The target is a MarR family transcriptional regulator from Pseudoalteromonas.

Target sequence: MTLKKQIAELGGRSLSHESALFTIYNHPNETIDVLSKVLGLTHSGAVRLINTLEKEELVERRKSVKDARSVVLYVTDKGSQRVKRVLNSRETAPLKY

Starting binder sequence: PFDAVAKTLLRLLKLPPQTFSREAFKIIRAVLRQIAEDESLSEKEMRRLLSELFSVVAKVFGKAAKRKKKGEPYRYAFDSFQQLFSGLARQNQ

Computed backbone of the complex, before any changes:
């Protein structure tokens, strides 16, 4: 049951992980603080989520060009492919209006 | 309309602003679990309930996202939900 399985996965822990990945893909060069506000997480919660995404090689931290002490977020090539695969799969095809 | 899902969706509409994104994620997950765990639902019924969920999410996040100074995190959240949920729908409208 493909649809039921997809719904079950989003109802688990993957909603925050997928939302974070899509947010970074759509809005690169934003800080962890911005991401924490998007997801309604504490700063430490966002850090733990980003650590998980980095361990999976989907996201990377970079130093900000404007402020080298600031950390900003980008998706990797693998992360970009993961997002595109989800958007383009027959199980997740985009809704037209 | 299905009673248990509808009651849970009403909680989303009643959220206070300060906890909106955090509690919204919890409620959305709860609706998704209710749909996934109900063995009596057909695939068509599951799609209808997902459409209802997205409609409520769009209403709640869309309104908040239109605020110029405080709407930006809601706009980002709405964009991500739109992408995640659109893949579960197949209809060309």
């Amino acid at each position: 049951m493909t649809l039921k399985k997809q719904i079950a996965e989003l109802g688990g822990r993957s909603l925050s992980h997928e939302s974070a990945l899509f947010t970074i893909y759509n809005h690169p060069n934003e800080t962890i603080d911005v991401l924490s506000k998007v997801l309604g997480l504490t700063h430490s919660g966002a850090v733990r989520l980003i650590n998980t995404l980095e361990k999976e090689e989907l996201v990377e931290r970079r130093k900000s060009v404007k402020d080298a002490r600031s950390v900003v977020l980008y998706v990797t090539d693998k992360g970009s492919q993961r997002v595109k695969r989800v958007l383009n799969s027959r199980e997740t095809a985009p809704l037209k209006y | 309309p299905f009673d248990a899902v509808a009651k849970t969706l009403l909680r989303l509409l009643k959220l206070p602003p300060q906890t909106f994104s955090r509690e919204a994620f919890k409620i959305i997950r709860a609706v998704l679990r209710q749909i996934a765990e109900d063995e009596s639902l057909s695939e068509k019924e599951m799609r209808r309930l997902l459409s209802e969920l997205f409609s409520v999410v769009a209403k709640v996040f869309g309104k908040a996202a239109k605020r110029k100074k405080k709407g930006e995190p809601y706009r980002y959240a709405f964009d991500s939900f739109q992408q995640l949920f659109s893949g579960l729908a197949r209809q060309n409208q």

All structures and effects on binding described here are computed, so they are plausible estimates rather than measurements.

## Design 1: positions 84 and 87

The binder receives p.Leu84Met + p.Gly87Ala, both in helix 4. Leu84 rests against target Glu18, Ser19 and Phe22, while Gly87 only grazes target Glu91. The pair is predicted to strengthen binding, and this design becomes the incumbent. Met84 keeps leucine's partners and adds target Leu15, and Ala87 meets target Val86. Both plausibly extend nonpolar contact, but their contributions cannot be separated.

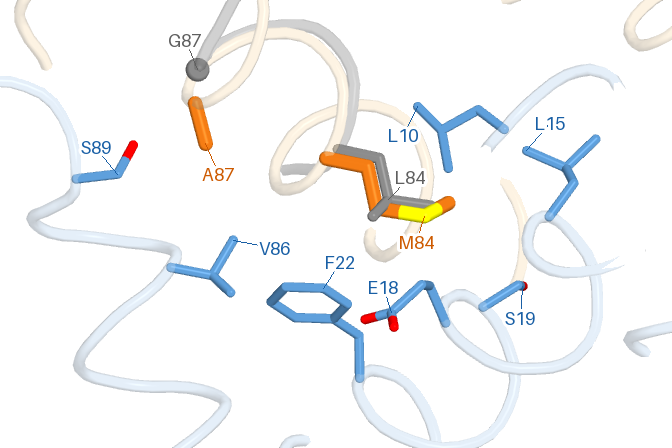
The p.Leu84Met + p.Gly87Ala sites near target Leu15, Glu18, Ser19, Phe22 and Val86, with old side chains gray, new ones orange and target residues blue. In every panel, a dashed line is a polar contact in that particular model; the text goes by what most predictions agree on, which may be fewer bonds.

## Design 2: position 73

In binder helix 4, p.Pro73Gln replaces a proline lying against target Lys37 and Val38. Predicted affinity falls, and the mutation is dropped. Gln73 touches the same residues, and the binder even gains contacts through Ser21 and Phe85. The contacts do not explain the loss, though proline's rigidity may matter.

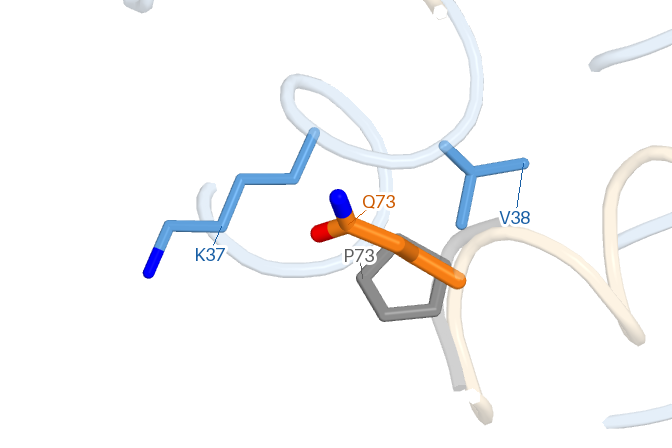
The p.Pro73Gln site with target Lys37 and Val38.

## Design 3: position 33

Binder Arg33, in helix 2, lies over target Gly11 and hydrogen-bonds to its backbone. With p.Arg33Tyr, the design underperforms badly in silico and is discarded. No reliable binding pose emerges. A rigid aromatic ring probably cannot reproduce the way flexible arginine reaches this backbone.

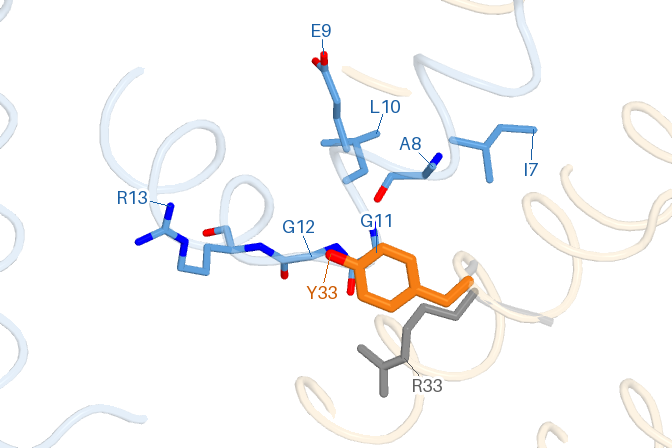
The p.Arg33Tyr variant overlaid on the earlier pose, beside target Ile7 through Arg13.

## Design 4: position 21

The mutation p.Ser21Asn alters a binder helix 2 residue in marginal contact with target Lys37, Leu39 and Gly40. Predicted affinity is essentially unchanged, so the incumbent stays. Asn21 hydrogen-bonds to the backbone of target Lys37 and Val38. Such bonds may do little more than replace those with water.

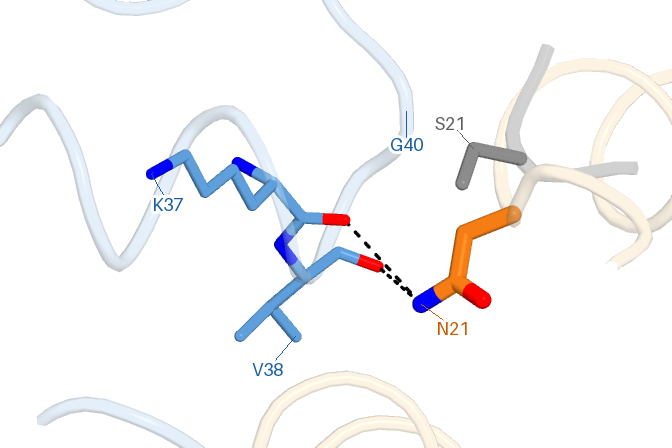
The p.Ser21Asn site with target Lys37, Val38 and Gly40.

## Design 5: position 77

Binder Ala77, in helix 4, brushes target Val38 and is changed by p.Ala77Arg. The mutation is predicted to weaken binding severely and is not kept. The binder has no dependable placement, perhaps because a long, charged side chain fits poorly beside the nonpolar valine.

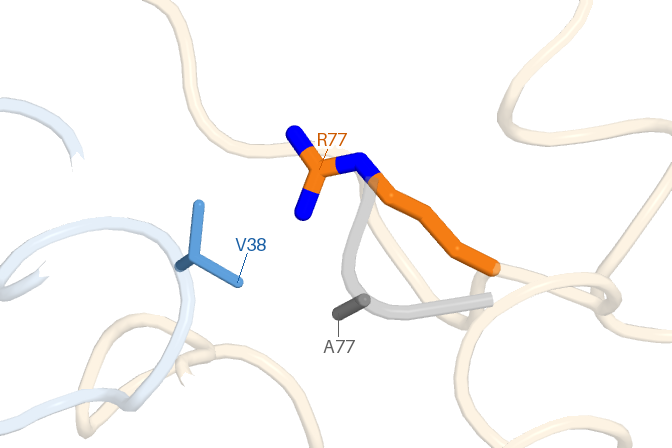
The p.Ala77Arg variant overlaid on the earlier pose, with target Val38.

## Design 6: positions 76 and 84

Binder helix 4 receives p.Tyr76Gly + p.Met84Val. Tyr76 contacts target Thr23, His27, Val34 and Val38 and hydrogen-bonds to Glu30, while Met84 lies against target Leu15, Glu18, Ser19 and Phe22. Predicted affinity falls steeply, and neither mutation is retained. The pose becomes uncertain. Glycine removes the ring and its hydroxyl, and valine has less reach than methionine, so either could be responsible.

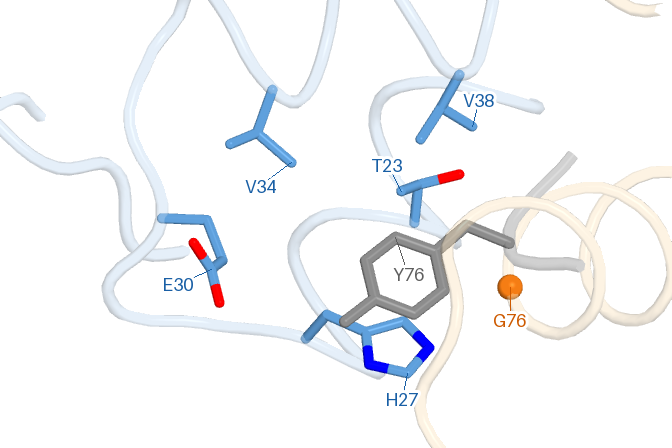
The p.Tyr76Gly site with target Thr23, His27, Glu30, Val34 and Val38.

## Design 7: position 6

In binder helix 1, p.Ala6Glu changes a residue that has no persistent target contact. The design outperforms the incumbent in silico and replaces it. Glu6 also stays clear of the target, but binder Ser21 now hydrogen-bonds to the backbone of target Lys37 and Val38, and binder Phe54 meets target Leu95. The effect appears indirect, possibly through a small adjustment of the binder's helices.

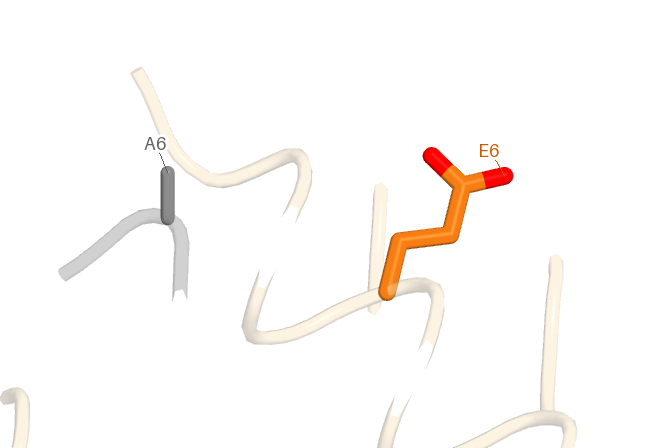
The p.Ala6Glu site, with the old binder overlaid on the new pose and no target residue close enough to draw.

## Design 8: position 21

The mutation p.Ser21His replaces the binder serine that now bonds to the backbone of target Lys37 and Val38. Predicted binding holds about level, and serine is retained. His21 preserves those bonds and leans on Val38, while binder Phe54 and Phe78 lose contact with target Leu95 and Tyr97, respectively. Serine, asparagine and histidine can all donate hydrogen bonds, which may explain the tolerance here.

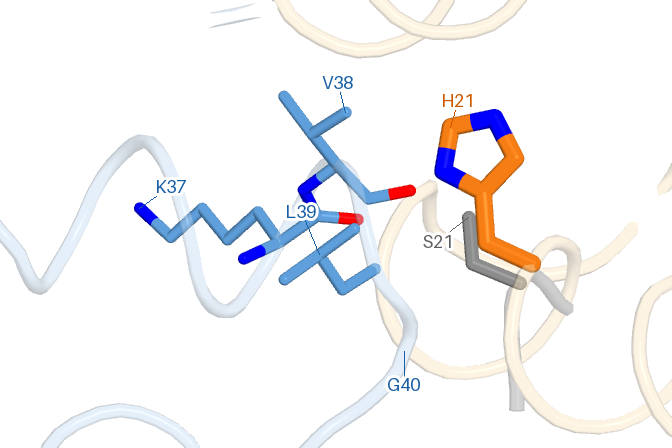
The p.Ser21His site with target Lys37, Val38, Leu39 and Gly40.

## Design 9: position 43

Binder Glu43, in helix 3, sits against target Leu3. The mutation p.Glu43Asn is predicted to weaken binding greatly and is rejected. Asn43 still touches Leu3, and the backbone of binder Ala36 and Asp38 gains hydrogen bonds to target Lys4. However, binder Gln18 loses target Gly40 and Leu41, and binder Ser21 loses its bond to target Lys37. The shorter, uncharged residue may tilt the binder at the expense of the far end of the interface.

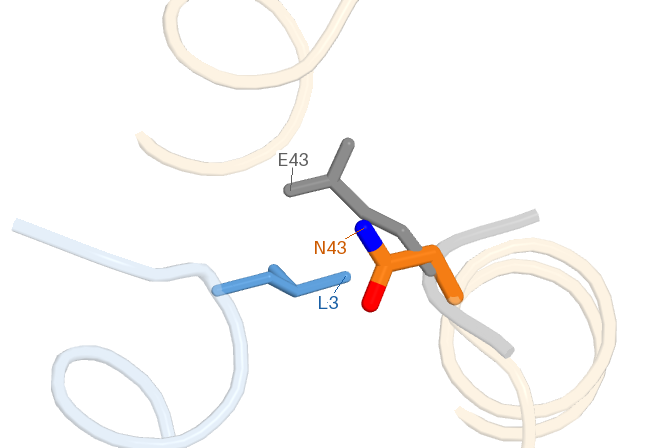
The p.Glu43Asn site with target Leu3.

## Design 10: positions 36 and 46

The pair p.Ala36Phe + p.Met46Tyr alters binder helices 2 and 3. Ala36 contacts target Ile7 and Ala8, and Met46 contacts target Leu3, Lys4 and Ile7. The design falls far short of the incumbent in silico and is set aside. It yields no trustworthy pose. The rings may crowd the target helix around Ile7, although neither mutation is tested alone.

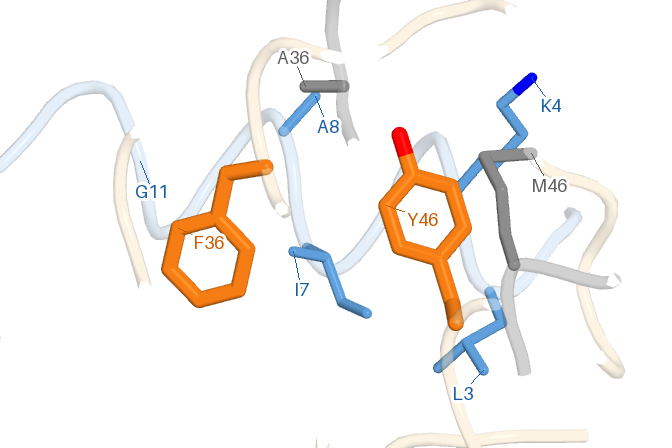
The p.Ala36Phe + p.Met46Tyr sites with target Leu3, Lys4, Ile7, Ala8 and Gly11.

## Design 11: positions 29 and 54

This design carries p.Arg29Ile + p.Phe54Gln, in binder helices 2 and 3. Arg29 lies along target Gly11 and Leu15 and hydrogen-bonds to Ser16, while Phe54 touches target Leu95. Predicted affinity drops sharply, leaving the incumbent in place. No clear binding mode is found. Isoleucine lacks arginine's reach and polar tip, and glutamine gives up a hydrophobic ring that may also support the binder's fold. Either loss could account for the result.

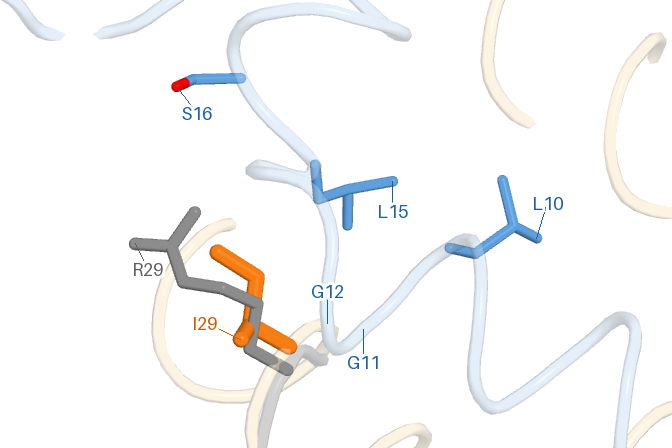
The p.Arg29Ile site with target Leu10, Gly11, Gly12, Leu15 and Ser16.

## Design 12: position 28

In binder helix 2, p.Ile28Glu replaces a residue in contact with target Leu15. Binding is predicted to weaken drastically, so isoleucine stays. The complex has no well-defined arrangement, probably because a carboxylate pressed against leucine sheds water without gaining a polar partner.

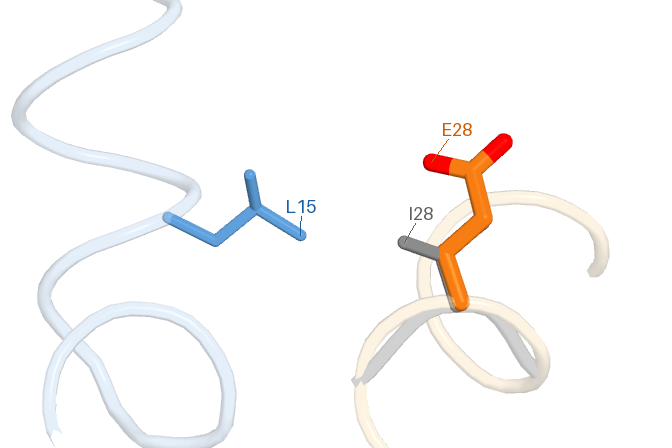
The p.Ile28Glu site with target Leu15.

## Design 13: positions 25 and 46

Binder helices 2 and 3 receive p.Phe25Met + p.Met46Tyr. Phe25 spans target Leu15, Ser19 and Leu39, and Met46 rests on target Leu3, Lys4 and Ile7. The combination underperforms by a wide margin in silico and is discarded. Its placement on the target is unresolved. Tyr46 is shared with design 10, which makes it a suspect, but losing the broad Phe25 ring could also be costly.

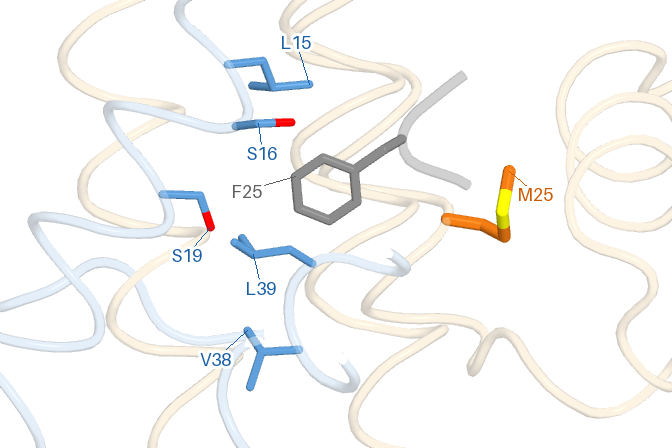
The p.Phe25Met site overlaid on the earlier pose, with target Leu15, Ser16, Ser19, Val38 and Leu39.

## Design 14: position 78

Binder Phe78, in helix 4, touches the target's terminal Tyr97. With p.Phe78Val, predicted affinity falls a long way, and the incumbent is unchanged. Val78 still reaches Tyr97, and the backbone of binder Asp38 gains a bond to target Lys4. Binder Gln18, however, loses target Gly40 and Leu41, and binder Ser21 loses its bond to target Val38. These distant changes suggest that the smaller, branched residue disturbs the binder's own packing.

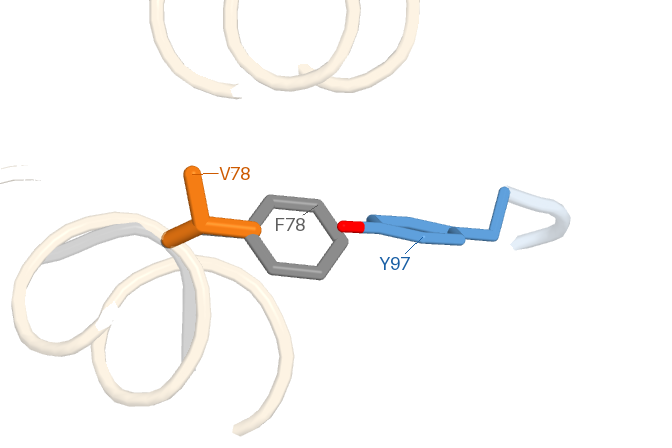
The p.Phe78Val site with target Tyr97.

## Design 15: position 90

The mutation p.Arg90Asn lies near the end of binder helix 4, where the incumbent's arginine has no lasting target contact. It is predicted to weaken binding substantially and is not adopted. Asn90 skims target Ala93, while binder Gln18 loses target Gly40 and Leu41 and binder Phe78 loses target Tyr97. The loss of positive charge or of helix stability may contribute, but local contacts offer no explanation.

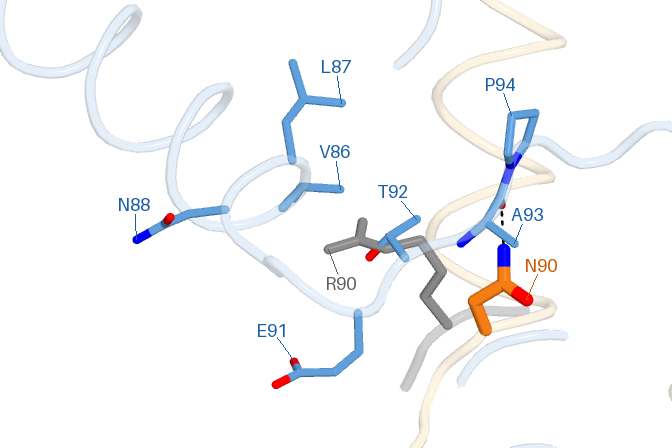
The p.Arg90Asn site near target Val86, Leu87, Glu91 and Ala93.

## Design 16: position 90

The same binder arginine, without a stable target partner, is changed by p.Arg90Lys. Predicted affinity rises greatly, and this design becomes the incumbent. Lys90 has no steady partner either, but the pose shifts. Binder Phe54 gains target Leu10, binder Pro73 gains target Val34, and binder Tyr74 gains target Lys37. Binder Gln18 leaves target Gly40, and binder Ser21 and Arg29 lose their bonds to target Lys37 and Ser16, respectively. The added packing may outweigh these losses, though why lysine prompts the shift is unclear.

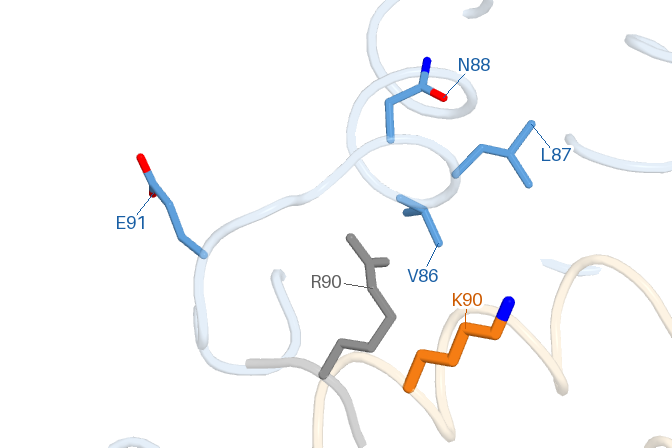
The p.Arg90Lys site near target Val86, Leu87, Asn88 and Glu91.

## Design 17: position 84

In binder helix 4, p.Met84Gly removes the side chain lying against target Glu18, Ser19 and Phe22. The design heavily underperforms in silico, and methionine is kept. No convincing pose remains. Glycine probably leaves a gap and loosens the helix, consistent with a need for a long nonpolar residue such as leucine or methionine.

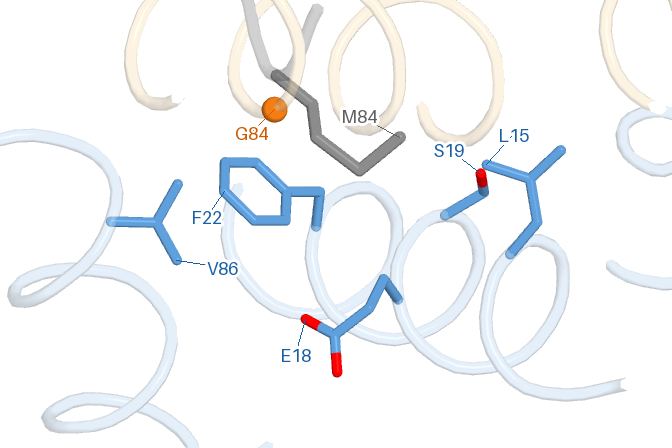
The p.Met84Gly variant overlaid on the earlier pose, with target Leu15, Glu18, Ser19, Phe22 and Val86.

## Final design and target preferences

Design 16 is the best overall, carrying p.Ala6Glu + p.Leu84Met + p.Gly87Ala + p.Arg90Lys. Its interface is modelled with confidence, and it is predicted to bind far more strongly than the starting binder.

Final binder sequence: PFDAVEKTLLRLLKLPPQTFSREAFKIIRAVLRQIAEDESLSEKEMRRLLSELFSVVAKVFGKAAKRKKKGEPYRYAFDSFQQMFSALAKQNQ

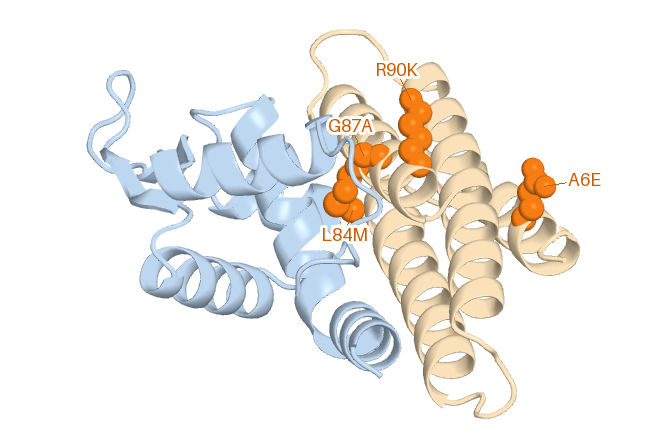
The final complex, with the target pale blue, the binder pale orange and side chains that differ from the start as orange spheres.

The predictions favor a largely nonpolar interface built from binder helices 2, 3 and 4. Binder Phe25, Ile28 and Phe85 cover target Leu15, binder Leu32, Ala36, Met46 and Leu50 surround target Ile7, and binder Met84 lies against target Glu18, Ser19 and Phe22. Single mutations support a hydrophobic residue at binder position 28, a long nonpolar one at 84, a small one at 77, proline at 73, phenylalanine at 78 and glutamate at 43. The case for keeping binder Phe25, Arg29, Ala36, Met46, Phe54 and Tyr76 rests on paired mutations and is less certain.

Among polar contacts, the predictions favor keeping binder Arg33 on the backbone of target Gly11, while binder position 21 accepts several hydrogen-bond donors. They also favor binder Glu6 and Lys90, apparently for indirect reasons. They disfavor charges beside target Leu15 or Val38, glycine at binder position 84 and, tentatively, added aromatic bulk around target Ile7. Extra hydrogen bonds alone do not reliably raise predicted affinity.